# Design review: a minibinder for restriction endonuclease subunit S

The target was bacterial restriction endonuclease subunit S.

Target sequence: MFGDPVVNPRGWEQVTLSTLSEKILNGTTPKGGNDVYVEKGIAFLRSQNVWKKRIDLDDIVCLDDETHAKMSKSSLKHKDILITKTGRINTENSSLGRAAIYYGTDDEANINGHVYLVRLKPDNVHEFIEFILTTKEYRDHIRSVCVGGIDKRQLNKNHIEDFPIICPPSNEQQRFVKILHQSQKVLDNYKEQLGGAQNNFSALSQKAFSDQL

Starting binder: SDEDELRRIFRERMRERPPDSPEEVIEGLVLAVFASDLEDMDEALAVLREEAPIHLAELEERKRRERR

A model of the two together, with the target as the first chain:
């Protein structure tokens, strides 16, 4: 009944992620450890910066322009999709296969060896692909194809390239993105109403739950 | 009607794959629109707006019981 990304009951074309992409590659980790990082410069995104549909900059490190220039193949462009390579499979919040869109400026960020970038060909809708890659169903798929032991699983480049994607026409992808945006507003309104009621009643007991994250 | 079919799909999805978070409720509703043939955007959104609060409230009530 429901549209499972790997099961296609609506009969849309199914392709691989590589078919939809002009570039898929893993970043690299410069030699020198922490000594290569500078306080101000090119944002250097690592697994801890890439979450489900969100890039977290709180613990960002930076590269200087010289190091970034040596890593030009993985210089990010606006709307590149980032996918995390490794994680433990035995935790509920595993970092294996998280995906998020980079919304920053072209060539102002790079990625390390635990992050893949996916640059889509024109006419593919980035938010649609991000949504498909991040569903609960797709997370189950990633766990079925990854390799390694329970404590450290990983996605190799060929796994990413071979990710099955249903590919509706571009107008259908755009239609679903509009639905997604409107549904996010419903969720935001729900959270606002819940937060208001909870703040009035449970302010003291909600410390670990509210703004203390 | 196409709207009634979409409502049935939403409710079936929630029974078959019960959400564990408000985000999963919304994900499931979006997937159900994706699985339906309802082409009219305004109609799909109207059904989604009607159904979402129901499932969000059910989730919160379930979570509240689990804390007791």
């Amino acid at each position: 009944m429901f549209g499972d990304p790997v099961v296609n009951p609506r009969g849309w074309e199914q392709v691989t992620l590589s078919t939809l992409s002009e570039k898929i590659l893993n970043g690299t980790t410069p030699k020198g450890g922490n000594d290569v990082y500078v306080e101000k410069g090119i944002a250097f995104l690592r697994s801890q910066n890439v979450w489900k549909k969100r890039i977290d900059l709180d613990d960002i490190v930076c590269l200087d322009d010289e190091t970034h220039a040596k890593m030009s193949k993985s210089s990010l462009k606006h709307k590149d999709i980032l996918i995390t390579k490794t994680g433990r499979i035995n935790t509920e919040n595993s970092s294996l296969g998280r995906a998020a869109i980079y919304y920053g400026t072209d060539d102002e960020a790079n990625i390390n060896g635990h992050v893949y970038l996916v640059r889509l060909k024109p006419d593919n809708v980035h938010e649609f692909i991000e949504f498909i890659l991040t569903t609960k169903e797709y997370r189950d798929h990633i766990r079925s194809v990854c390799v390694g032991g329970i404590d450290k699983r990983q996605l190799n480049k060929n796994h990413i390239e071979d990710f099955p994607i249903i590919c509706p026409p571009s107008n259908e992808q755009q239609r679903f993105v509009k639905i997604l945006h409107q549904s996010q507003k419903v969720l935001d309104n729900y959270k606002e109403q819940l937060g208001g009621a909870q703040n009035n009643f449970s302010a003291l007991s909600q410390k670990a739950f509210s703004d203390q994250l | 009607s196409d709207e009634d079919e979409l409502r049935r799909i939403f409710r079936e999805r929630m029974r078959e794959r019960p959400p564990d978070s408000p985000e999963e409720v919304i994900e499931g509703l979006v997937l159900a629109v994706f699985a339906s043939d309802l082409e009219d955007m305004d109609e799909a959104l109207a059904v989604l707006r009607e159904e979402a609060p129901i499932h969000l409230a059910e989730l919160e009530e379930r979570k509240r019981r689990e804390r007791r």

All structures and outcomes here came from computation, and none was measured in an experiment.

## The target's R175 patch and nonpolar contacts

The I9W+M41D variant was predicted to bind tighter than the starting design. In helix 1, the binder's I9 had rested against target F2, and the larger tryptophan reached V7 as well. In helix 3, binder M41 had lain against target R175 and I179. Aspartate kept those contacts and added salt bridges to target R175 and K178, although the backbone of binder E39 lost its hydrogen bond to R175. An acid plausibly suited this basic patch better than methionine, but the gain could not be divided between the replacements. Both were carried forward as the working design.

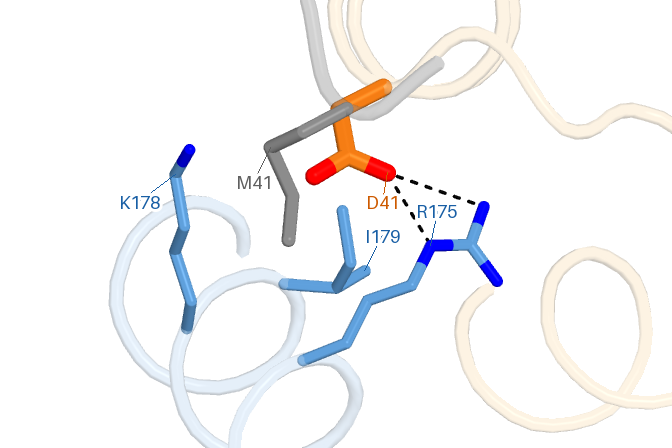
Binder replacement M41D beside target R175, K178 and I179, with the old side chain in gray, the new one in orange and target residues in blue. These views use one predicted model apiece and draw its polar contacts as dashes; the discussion ignores those that don't recur across predictions.

The predicted affinity of the L56V variant came out about even with the working design. Binder L56, in helix 3, had touched target L187 and Y190, while the shorter valine reached only Y190. Binder P22 and P53 picked up contacts with target L187 and Y190, respectively, which may have offset the loss. Leucine stayed.

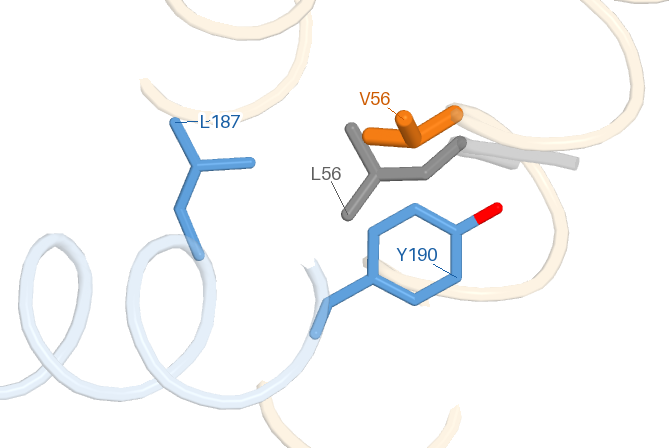
Binder replacement L56V with target L187 and Y190.

The L31I+D41A pair lowered predicted binding. In helix 2, binder L31 had met target V7, F131 and T135, and isoleucine, which branches closer to the backbone, lost T135. Alanine at binder position 41 gave up the bridges to target R175 and K178 and held no stable contact. New salt bridges from binder R17 to target E137 and from binder D37 to target R10 apparently did not compensate. Losing the acid was a plausible cause, though isoleucine may have contributed. Neither replacement was kept.

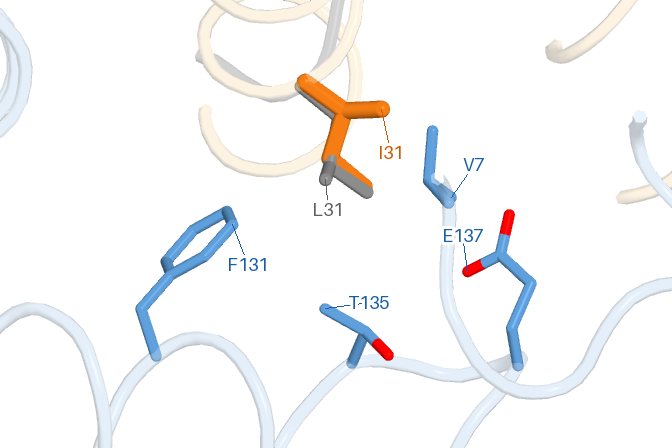
Binder replacement L31I among target V7, F131, T135 and E137.

## The binder's helices against target L187, F176 and F2

The E23N variant was predicted to bind far more weakly than the working design. Near the start of helix 2, binder E23 had leaned on target L187 and formed a salt bridge with K191. Asparagine is shorter and uncharged, which suggested that reach, charge or both mattered here. The variant could not be placed reliably on the target, so its contacts were unknown. Glutamate was retained.

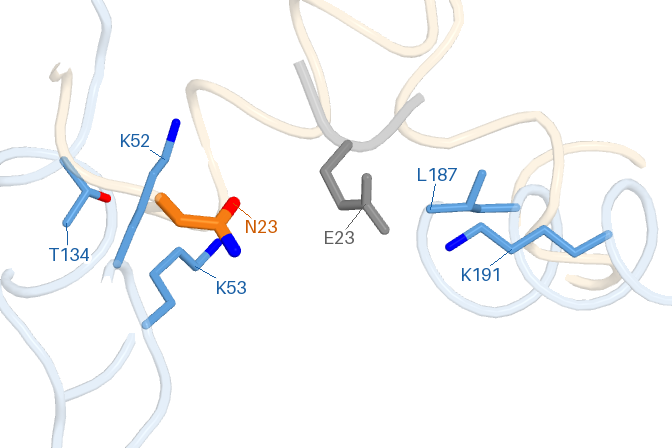
Binder replacement E23N, laid onto the earlier design's pose, with target K52, K53, T134, L187 and K191.

In computed affinity, the I26V+L56Y variant came out far behind. Binder I26, in helix 2, had sat against target S183 and L187, while binder L56 covered L187 and Y190. No dependable binding arrangement emerged. Valine might have left a gap, or tyrosine might have crowded the same stretch of target helix, but neither idea could be checked. The working design was unchanged.

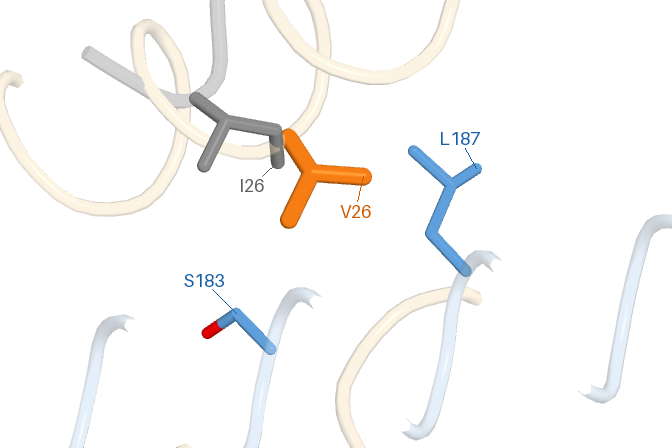
Binder replacement I26V beside target S183 and L187.

Combining R13L+F34M sharply lowered predicted binding. Binder R13, in helix 1, had touched target F2 and paired with E137. Binder F34, in helix 2, had nestled among target W12, F128, I166, P168 and F176. The variant removed a charge and an aromatic ring together, and its modelled position was too uncertain to show how either loss mattered. The pair was set aside.

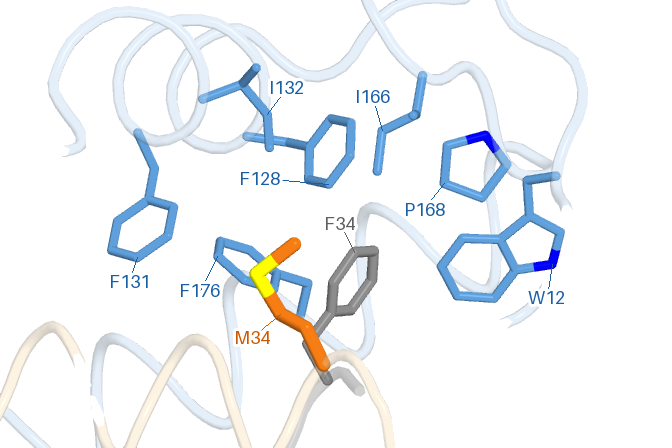
Binder replacement F34M, overlaid on the earlier design's pose, with target residues including W12, F128, I166, P168 and F176.

The E12R variant and the working design were predicted to bind about equally. Binder E12, in helix 1, had touched target F2, whereas arginine found no lasting partner. Tolerance of a charge reversal suggested that this contact contributed little. E12 remained.

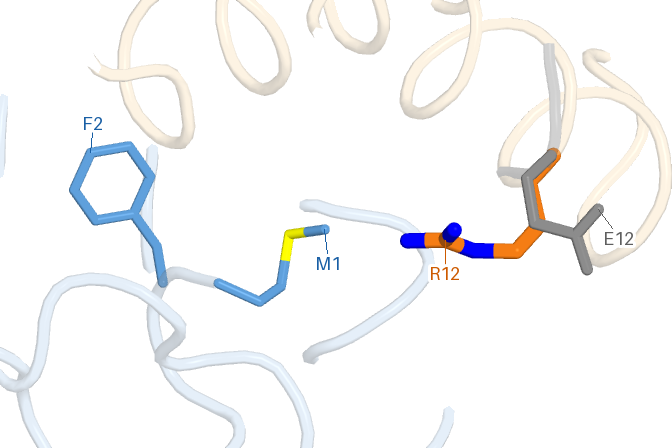
Binder replacement E12R near target M1 and F2.

## The target's nonpolar face, from Y190 to F128

The modelled affinity of the A52L variant came out ahead of the working design. Binder A52, in helix 3, had only grazed target V186, while leucine extended onto L187 and Y190. Elsewhere, binder R13, P22 and V30 gained packing against target E137, L187 and I179, respectively, and binder L31 lost target V7. As the sole replacement, leucine accounted for the gain, probably by covering nonpolar surface that alanine's methyl group could not reach. A52L joined the working design.

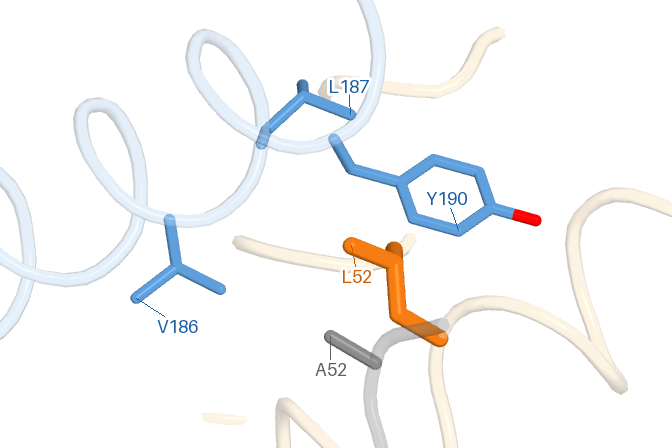
Binder replacement A52L with target V186, L187 and Y190.

The L31K+L56A pair reduced predicted binding. Binder L31 had fitted against target V6, F131 and T135, and lysine exchanged that packing for a salt bridge with E137. Alanine at binder position 56 still touched target Y190 and also met F201. The binder shifted, gaining contacts around target S183, Q184 and L187, while binder W9 lost target V7 and binder R13 lost its bridge to E137. Lysine thus seemed to take over an existing partner at the expense of packing, although its effect was not separated from that of L56A. Both leucines stayed.

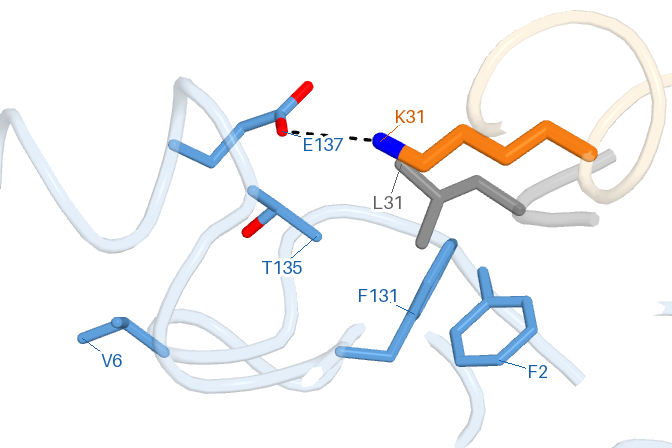
Binder replacement L31K among target F2, V6, F131, T135 and E137.

The L29F+F34M variant was predicted to bind tighter than the working design. In helix 2, binder L29 had scarcely reached target S183, and phenylalanine settled against it. Methionine at binder position 34 kept target F128, I132 and F176 but gave up V6 and W12. Binder L52 gained target V186, while some packing by binder E23, V30 and L45 disappeared.

A flexible, nonpolar methionine could evidently occupy this aromatic pocket. Since F34M had also been part of a much poorer variant, however, its value may have depended on its surroundings, or L29F may have supplied the gain. Both replacements were carried forward.

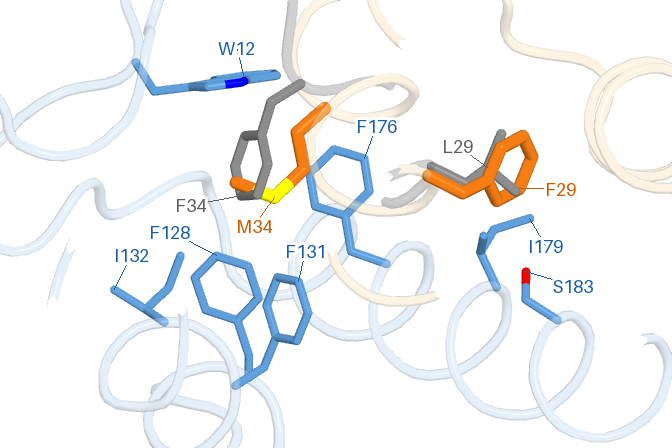
Binder replacements L29F+F34M with target residues including W12, F128, I132, F176 and S183.

The expected affinity of the R13L+L45F variant came out roughly level with the working design. Leucine at binder position 13 lost the salt bridge to target E137 and only brushed that residue and V7. In helix 3, binder L45 had touched target Q182, and phenylalanine added I179. Other contacts lapsed, including the bridge from binder R17 to target D140, so the larger ring may have balanced several losses. This variant contained both L13 and M34, showing that their earlier poor result depended on the rest of the binder. Neither new replacement was adopted.

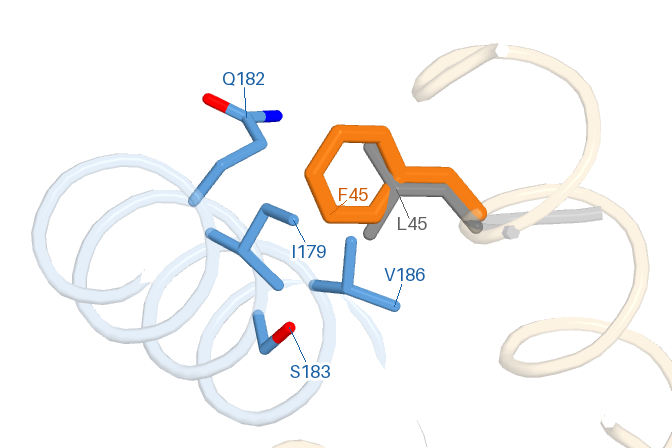
Binder replacement L45F alongside target I179, Q182, S183 and V186.

## The charged rim and the binder's loops

The E27L replacement greatly lowered computed binding. Binder E27, in helix 2, had formed a salt bridge with target K52, hydrogen bonded to the backbone of K136 and lain against F131 and T135. Leucine kept only F131. The binder moved, and its W9 and R13 lost hold of target V7 and E137, respectively. Glutamate's polar contacts probably helped position the helix, outweighing any repulsion from nearby target E137. E27 was kept.

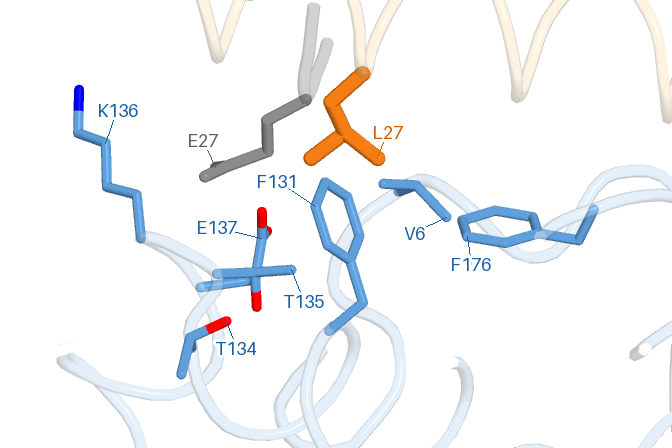
Binder replacement E27L with target residues including F131, T135, K136 and E137.

The P18I+D37S variant was predicted to bind far more weakly than the working design. Both positions lay in binder loops: the backbone of P18 had hydrogen bonded to target K136, and D37 had paired with target R10. No trustworthy placement was obtained. Removing proline may have loosened its loop, and serine could not supply aspartate's charge, but their shares were unresolved. The variant was dropped.

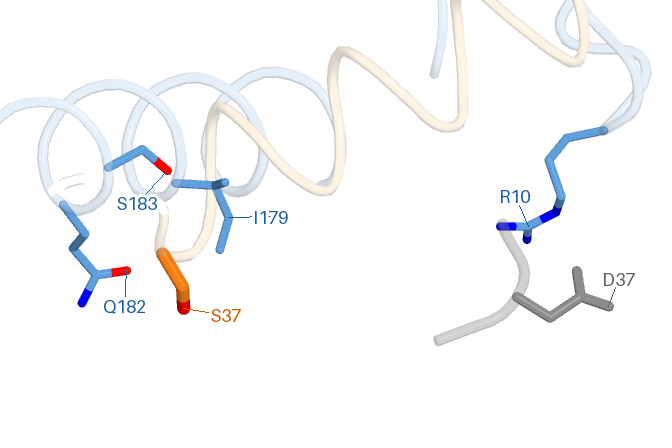
Binder replacement D37S, laid onto the earlier design's pose, with target R10, I179, Q182 and S183.

The predicted affinity of the P22M+E24Y variant fell far behind. At the start of helix 2, binder P22 had rested on target L187 and K191, and binder E24 had made salt bridges with target K52 and K136. Proline often suits a helix's first turn, and tyrosine lacks the charge to pair with lysines, so either replacement could have been costly. The modelled complex was too uncertain to decide between them, and neither was retained.

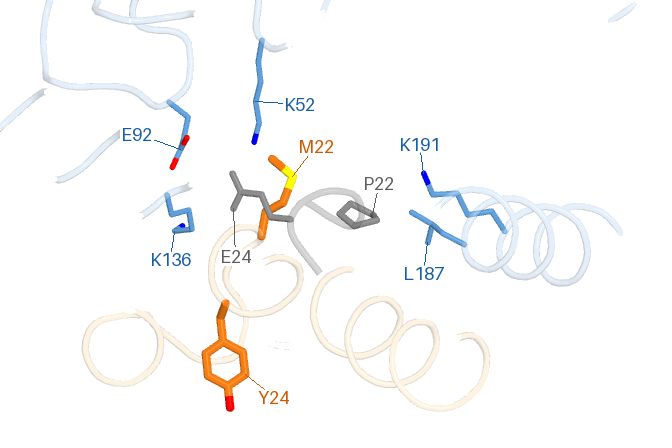
Binder replacements P22M+E24Y, overlaid on the earlier design's pose, with target K52, E92, K136, L187 and K191.

The D20T+R49I pair kept predicted binding about steady. Binder D20, in a loop, had bridged to target K136 while lying near the like-charged E92. Threonine only skimmed K136, so an attraction and a repulsion may have vanished together. In helix 3, isoleucine at binder position 49 touched target V186 as arginine had, while binder F29 lost target S183. The working design stood.

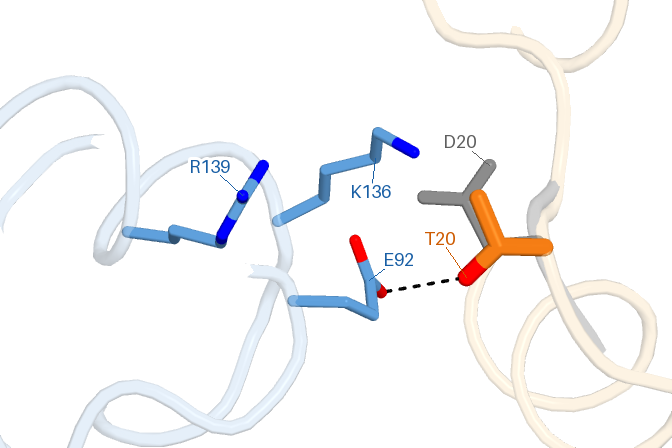
Binder replacement D20T near target E92, K136 and R139.

## The interface as a whole

The best design carried I9W+L29F+F34M+M41D+A52L. Its interface was modelled with confidence, and its predicted binding was far stronger than that of the start.

Final binder: SDEDELRRWFRERMRERPPDSPEEVIEGFVLAVMASDLEDDDEALAVLREELPIHLAELEERKRRERR

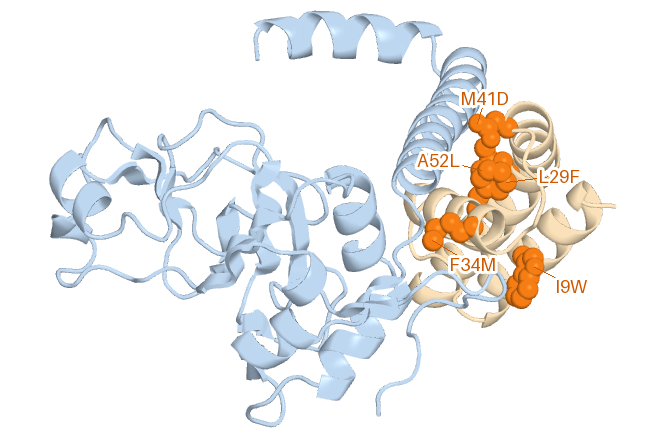
The final complex, with the target in pale blue, the binder in pale orange and side chains that differ from the start as orange spheres.

The predictions favored a nonpolar center: binder V30, L31, V33 and M34 over the target surface around F128, F131 and F176, with binder I26, F29 and L52 along target S183 to Y190. Leucine at binder position 52 was the only gain isolated by a single replacement, whereas W9, F29, M34 and D41 were each introduced in pairs.

Around that center, they favored binder acids facing target bases: E23 toward K191, E27 toward K52 and, on evidence from paired replacements, D41 toward R175, E24 toward K52 and K136, and D37 toward R10. Binder positions 12, 20 and 49 appeared more permissive, and position 56 accepted valine. The changes to avoid were neutralizing those acids and, less certainly, replacing binder P18 or P22, shortening I26, or exchanging L31 for isoleucine or lysine.